Biochemist: What surface does this nanobody cover on its target, a DUF6593 domain-containing protein from Rhizoctonia solani?

The target sequence is: MSMGPSFLTVHERSNGDIGLVLPNQTTDMYVLRASAKPGPKGSRSTQDIVRCKDDTVLASIAWIDPKKDMIKIEKAAYMSEGECCGSWIRLVDAWKSASPTKGNCTEQFTGSDRRSYEWKLELRNLRKLYAPDRAEHIAVETQFTPKGHVLEMNPVDCVGVGEMLYVTLLVGLARRRHKRRHGLPGAVSRVVENVLFM

The starting nanobody is: QVQLQESGGGLEQPGGSLRLSCATSGVLSDFAMIGWYRQAPGKQRELVATFVEFIGILYADFVEGRFTISRDNAKNTVYLQMNGLRPEDTAVYYCHAQKVDYKKSGIPKYWGQGTQVTVSS

The two are predicted to dock like this:
Amino acid sequence: MSMGPSFLTVHERSNGDIGLVLPNQTTDMYVLRASAKPGPKGSRSTQDIVRCKDDTVLASIAWIDPKKDMIKIEKAAYMSEGECCGSWIRLVDAWKSASPTKGNCTEQFTGSDRRSYEWKLELRNLRKLYAPDRAEHIAVETQFTPKGHVLEMNPVDCVGVGEMLYVTLLVGLARRRHKRRHGLPGAVSRVVENVLFM
Amino acid sequence: QVQLQESGGGLEQPGGSLRLSCATSGVLSDFAMIGWYRQAPGKQRELVATFVEFIGILYADFVEGRFTISRDNAKNTVYLQMNGLRPEDTAVYYCHAQKVDYKKSGIPKYWGQGTQVTVSS
């Protein structure tokens, strides 16, 4: 099959949204944004992952504290007909560690085809998506490229994962950003504070 | 369980045009992927153009803007408008679909019988 890879670019917008855009387009296909609806009890804030074409919420994240953060994945994220209300579950429970090894983190999830897919951290800023029963990756997220922050994928190979590709990409981005803003400062930051540096 | 029937192939001169049709027995919005592949004699089947539900429309690089995929949801029909035909476009063109079945693991794949496109030299 002679088809070049497709790229989506990842954009953090000035209002805090995270948008996914195809090259040469100006419109987000999917967006992580502040939710209009309150989250479960204890939520400090709630964000939605939205399909922009029809403004459908595919998943919601409720930020409570690092151990109690929650996610709700809607049935619409699995290309399912009809309305289906997901249940709030702990965010850490939605992401399963399959085989943690030195320097490698893996996150398993169910694709639209009900098969188990896995994101693997291969390098510091390089995550690869794997389908079951394949040795080759089907998508790659790279934070620092000449085109910026991108998701590169072979779309035909990703048909089975479906929109869960974008949901899981955005959840991962939301978790990292939330940890940076509300987690413990890095060791460098604490060293600077001890020296009374700005 | 899903039937795909192509039509519209034929013989054309270089630079000419053809419009292929694929009538489906299913609702177009139910397909995760629906579009066109082609196979020339002695070559492997290759993607030409397709809708992928969560991405949109994809074209193979060799199309170079000459072909346009479209659909009519009311008629459950997908079209391939082929302009600027070249002898190397000579092939059997197949309608191809993949439909999510939430009761099964995986994605069933469907193929039509194919329609011949011949571009004379």

Structural biologist: It covers a largely nonpolar, helical patch from target Pro155 to Tyr166, mainly using CDR2, while CDR3 reaches target Met79, Asp113 and Arg114. Numbering is sequential along each chain, not by an antibody scheme. However plausible, all structures and binding effects here are computed rather than measured.

Biochemist: What does Phe54→Trp in the binder's CDR2 do?

Structural biologist: Predicted affinity is about the same, so the start remains the current lead. Phenylalanine lies against target Cys158, Val159, Gly162 and Tyr166, with a backbone hydrogen bond to Tyr166. Tryptophan keeps most of this and trades Cys158 for Met79 and Glu163, suggesting that either aromatic ring fits.

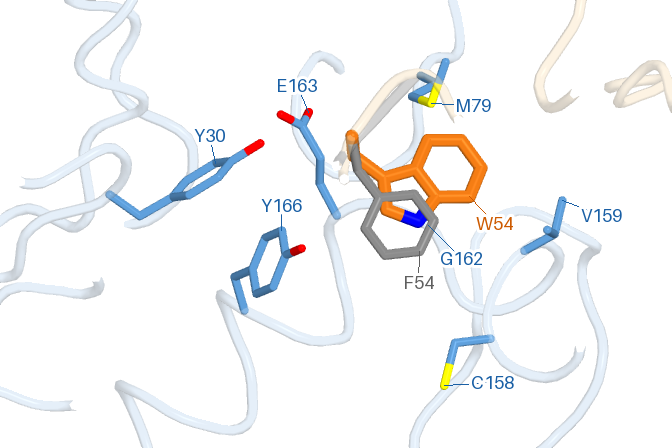
Binder Phe54→Trp, with the old side chain gray, the new one orange, and target residues including Met79, Val159 and Tyr166 blue. Here and below, any dashes link polar atoms that lie close in one sampled model; the text follows the consensus of the predictions, so the two can differ.

Biochemist: And Phe54→Thr at the same position?

Structural biologist: That is strongly disfavored by the calculation. No reliable binding geometry emerges, so there are no new contacts to inspect, but threonine is probably too small to cover the surface beneath the ring.

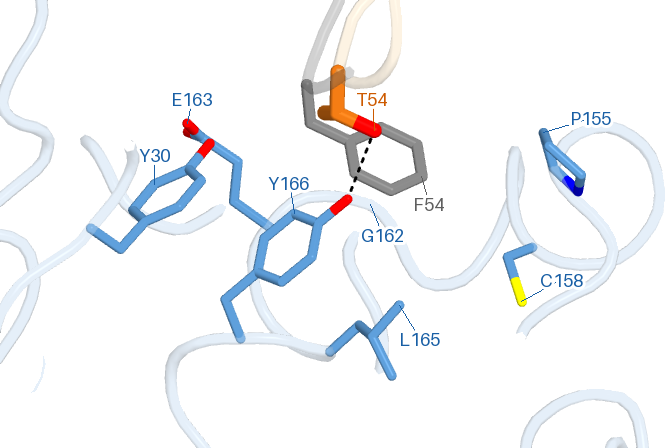
Binder Phe54→Thr, with target Cys158, Gly162 and Tyr166.

Biochemist: What about its neighbor, Glu53→Arg?

Structural biologist: Computed binding goes down. Binder Glu53 forms a salt bridge with target Lys53 and rests against target Met79. The arginine design cannot be placed with confidence, though reversing the charge plausibly turns attraction into repulsion.

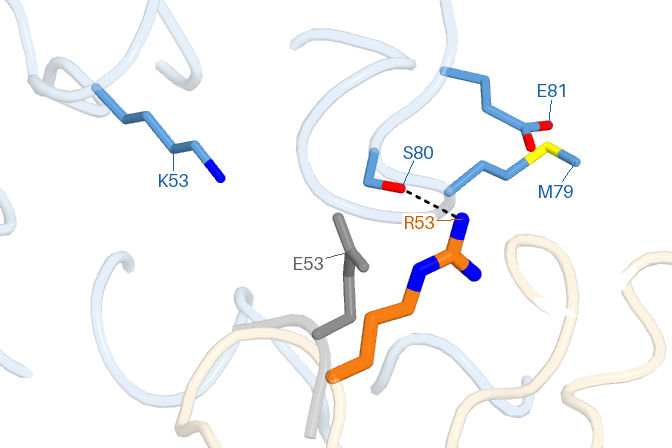
Binder Glu53→Arg, with target Lys53, Met79 and Ser80.

Biochemist: How does Lys103→Gln in CDR3 fare?

Structural biologist: It is level with the current lead by the score. The backbone hydrogen bond from binder Lys103 to target Arg114 disappears, and glutamine finds no lasting partner. Binder Tyr102 gains contact with target Ser80, which may compensate.

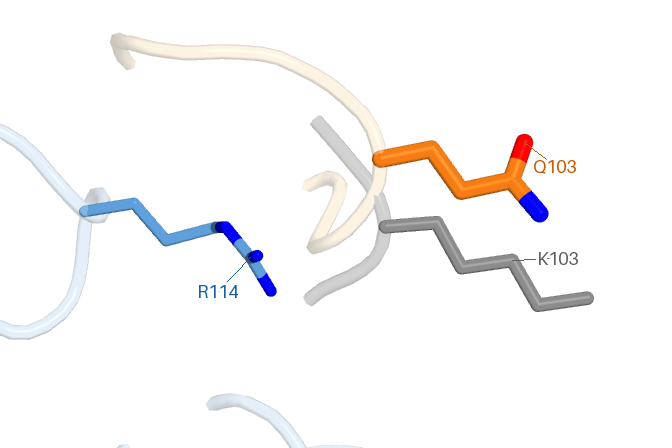
Binder Lys103→Gln, with target Arg114.

Biochemist: What happens with Asp101→Glu in that loop?

Structural biologist: Computed binding hardly moves. Aspartate has no persistent target contact, and the longer glutamate, carrying the same charge, only grazes target Ser80.

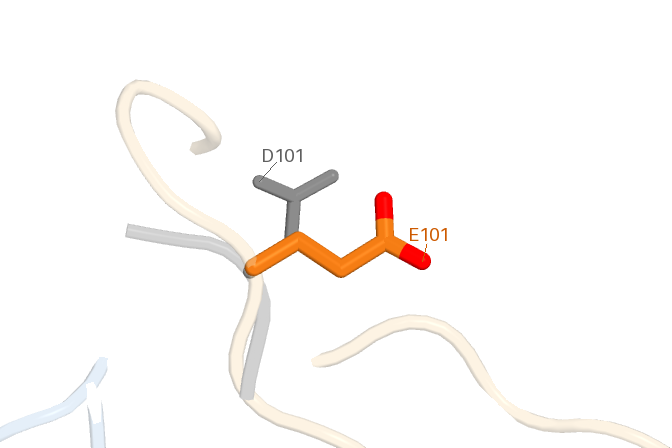
Binder Asp101→Glu, with no target residue near enough to draw.

Biochemist: And removing a binder hydroxyl with Tyr102→Phe?

Structural biologist: The substitution is computed to be neutral. Both residues make a backbone hydrogen bond to target Arg114, so the hydroxyl appears dispensable.

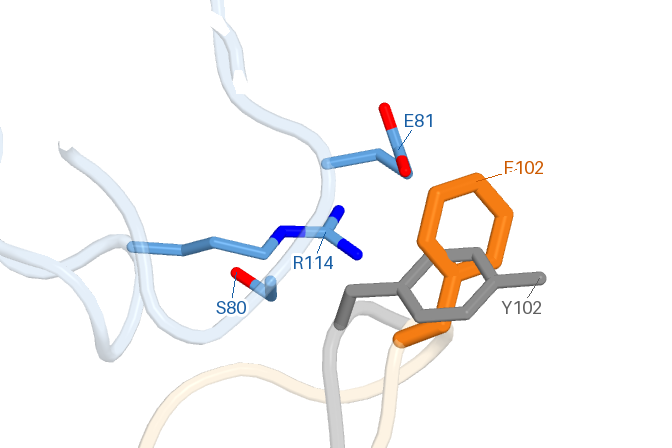
Binder Tyr102→Phe, with target Ser80, Glu81 and Arg114.

Biochemist: What does Gly106→Asp do, further along CDR3?

Structural biologist: Predicted affinity is much lower. The glycine backbone hydrogen-bonds to the backbone of target Asp113. The new design has no dependable docked arrangement, but an added side chain could disturb that close approach, and its negative charge could repel Asp113.

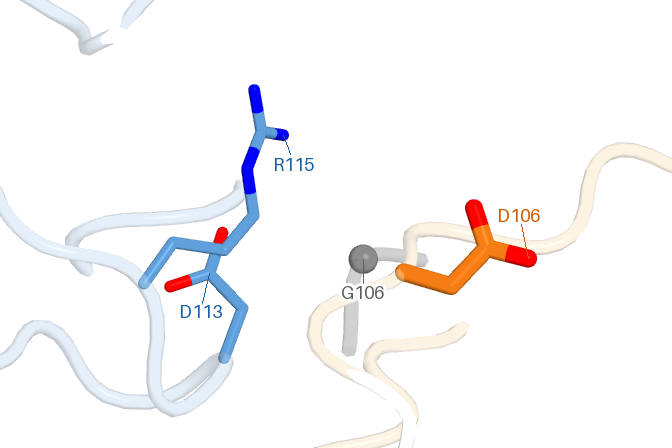
Binder Gly106→Asp, with target Asp113 and Arg115.

Biochemist: How about the adjacent Ser105→Pro?

Structural biologist: This design is favored by the calculation and becomes the current lead. Serine only brushes target Asp113, Arg114 and Arg115, whereas proline settles against Arg114. Binder Val100 and Tyr102 gain contact with target Ser80, and binder Asp101 gains a backbone hydrogen bond to Arg114, although binder Ile107 leaves Asp113. Proline restricts the backbone, so it may hold the loop in a suitable shape.

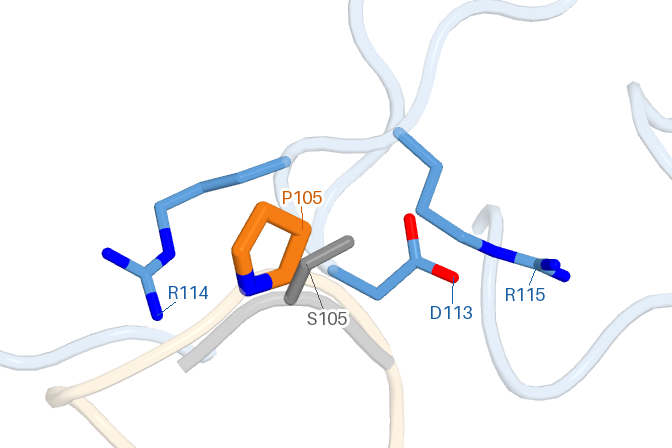
Binder Ser105→Pro, with target Asp113, Arg114 and Arg115.

Biochemist: With Pro105 in the binder, what does Lys103→Asp do?

Structural biologist: Predicted affinity is essentially unchanged, and lysine stays. In this background either residue only skims target Arg114, so the acid apparently gains no useful salt bridge.

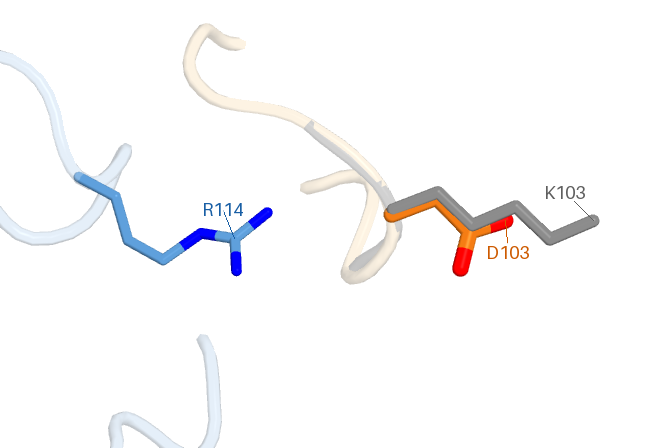
Binder Lys103→Asp, with target Arg114.

Biochemist: Back in CDR2, what about Phe54→Ser?

Structural biologist: Computed binding goes down sharply. In the current lead the ring touches target Pro155, Cys158, Val159, Gly162 and Tyr166. The serine design's placement is uncertain, but a small polar group presumably cannot replace so much nonpolar packing.

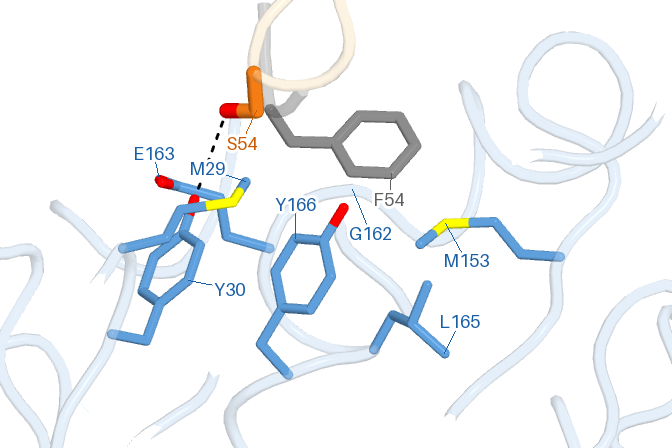
Binder Phe54→Ser, with target Tyr30, Gly162 and Tyr166.

Biochemist: And Val100→Leu in CDR3?

Structural biologist: It is superior by the score, so Leu100 joins Pro105 in the current lead. Valine contacts target Met79 and Ser80, while leucine keeps Met79 and reaches Ser112 and Asp113 instead of Ser80. Binder Val52 also meets target Val159. The longer reach seems to outweigh the loss of backbone hydrogen bonds from binder Asp101 and Lys104 to target Arg114.

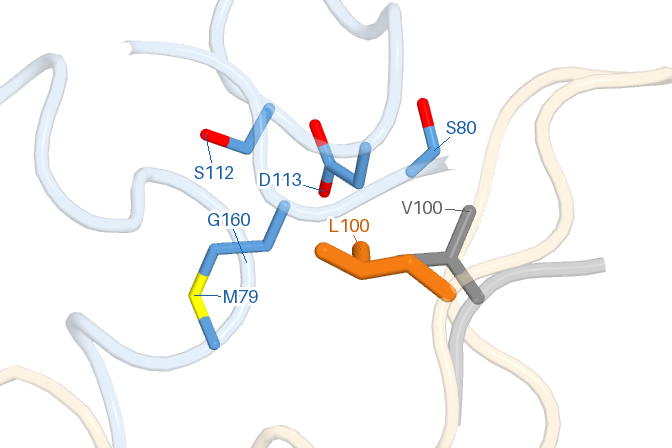
Binder Val100→Leu, with target Met79, Ser112 and Asp113.

Biochemist: What follows from reversing a CDR3 charge with Lys104→Glu?

Structural biologist: The calculation has no clear preference, and the substitution is not kept. Lysine lightly touches target Asp113 and Arg114, while glutamate makes a backbone hydrogen bond to Arg114. The contacts do not explain why that brings no benefit.

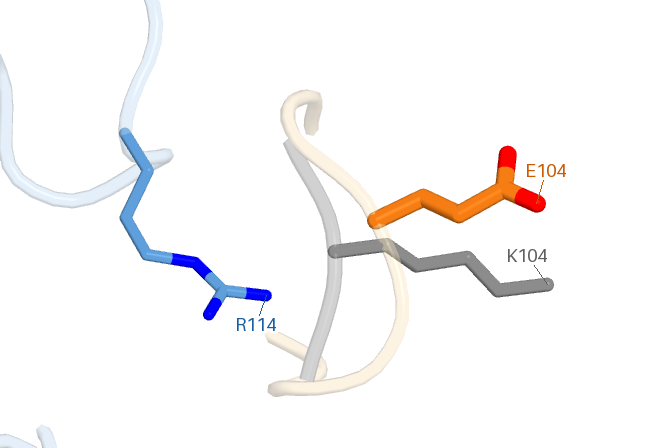
Binder Lys104→Glu, with target Arg114.

Biochemist: How does Val52→Ile in CDR2 compare?

Structural biologist: Predicted affinity is higher, and Ile52 is carried into the current lead. Valine reaches only target Val159, but isoleucine also lies against Pro155 and Val156, and binder Gln98 regains contact with Val159. The extra carbon probably fills space along this hydrophobic helical surface.

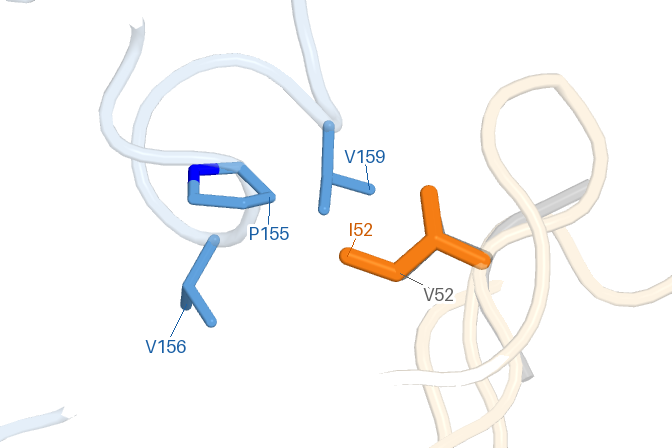
Binder Val52→Ile, with target Pro155, Val156 and Val159.

Biochemist: What about a positive charge in CDR3, with Gly106→Arg?

Structural biologist: That is computed to be unfavorable. Glycine's backbone hydrogen bond to target Asp113 is lost, and arginine makes only glancing contact there despite its complementary charge. Binder Ile107 gains target Gly160, while binder Phe54 loses target Cys158.

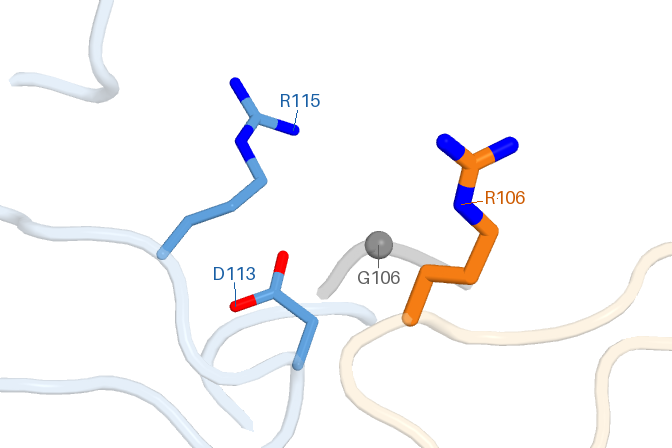
Binder Gly106→Arg, with target Asp113 and Arg115.

Biochemist: And Gly106→His?

Structural biologist: The design is inferior by the score, so glycine stays. Histidine scarcely meets target Asp113, and the backbone bond is again missing. New contacts from binder Phe54 to target Met79, and binder Ile107 to target Asp113 and Gly160, do not make up for it. Since aspartate, arginine and histidine are all disfavored, glycine's small size or backbone freedom likely matters more than charge.

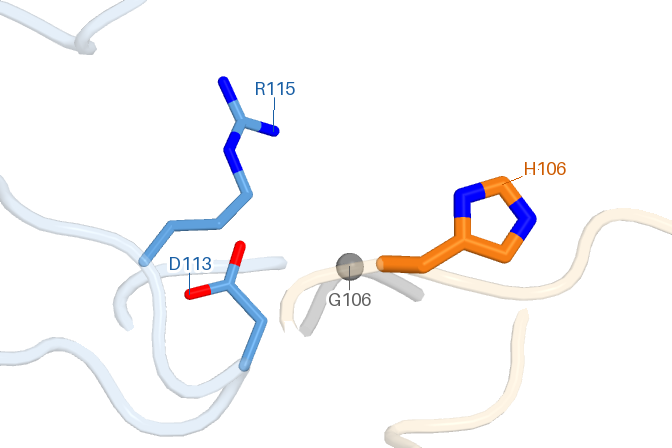
Binder Gly106→His, with target Asp113 and Arg115.

Biochemist: What does binder Lys104→Arg do?

Structural biologist: Computed binding holds steady, leaving the current lead as it is. Both residues sit at the fringe of target Asp113 and Arg114, consistent with a side chain that contributes little.

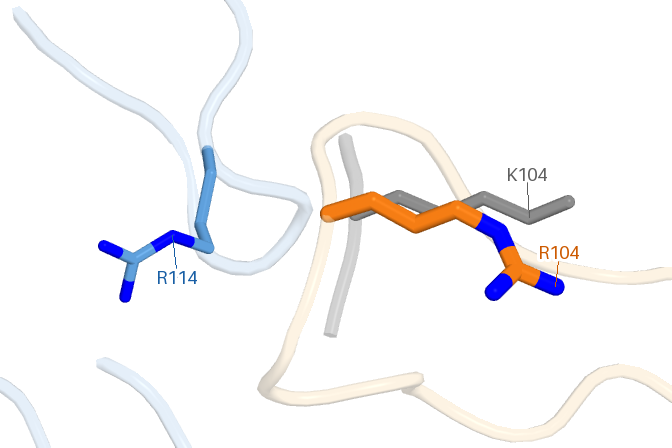
Binder Lys104→Arg, with target Arg114.

Biochemist: How does Phe54→Ser fare now that the binder also carries Leu100 and Ile52?

Structural biologist: It is disfavored by the calculation, and phenylalanine stays. Serine keeps the backbone hydrogen bond to target Tyr166 and contact with Gly162 and Glu163, but loses the ring's packing against Cys158, Val159 and Tyr166. The penalty is milder than before, perhaps because the surrounding interface now holds the nanobody in place.

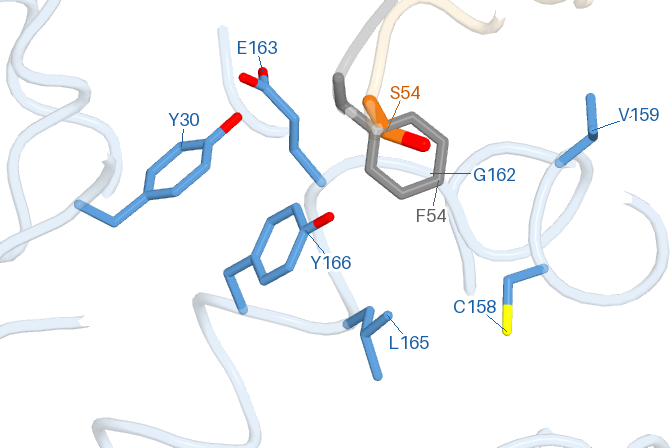
Binder Phe54→Ser, with target Cys158, Val159, Gly162 and Tyr166.

Biochemist: Which design comes out best overall?

Structural biologist: The one combining Val52→Ile, Val100→Leu and Ser105→Pro. Its predicted affinity is far higher than the start's, and its interface is modelled with confidence.

Its sequence is: QVQLQESGGGLEQPGGSLRLSCATSGVLSDFAMIGWYRQAPGKQRELVATFIEFIGILYADFVEGRFTISRDNAKNTVYLQMNGLRPEDTAVYYCHAQKLDYKKPGIPKYWGQGTQVTVSS

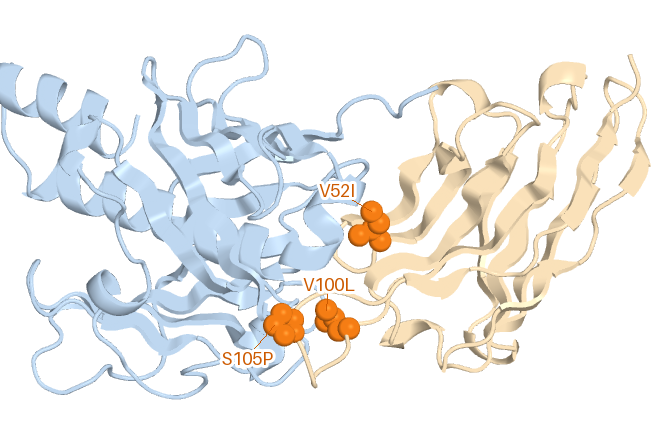
The whole final complex, with the target pale blue, the binder pale orange, and side chains that differ from the start as orange spheres.

Biochemist: So what does this target want from a binder?

Structural biologist: The predictions favor hydrophobic coverage of the helical patch around target Val159, with an aromatic ring at binder position 54 and isoleucine at 52. Binder Met33, Ile55 and Leu58 also line that patch, although no substitution tests them.

Along target Ser112 to Arg114, they favor a closely fitted CDR3, with leucine at 100 for reach, proline at 105 against Arg114, and glycine at 106 for the backbone bond to Asp113. Binder positions 101 to 104 tolerate the substitutions tried, with no computed gain.

The things to avoid are small polar residues at binder position 54, side chains at 106, and arginine in place of binder Glu53, though that residue's starting salt bridge is not among the final contacts. Overall, the predicted gains seem to come from modest improvements in packing, and none comes from adding or reversing a charge.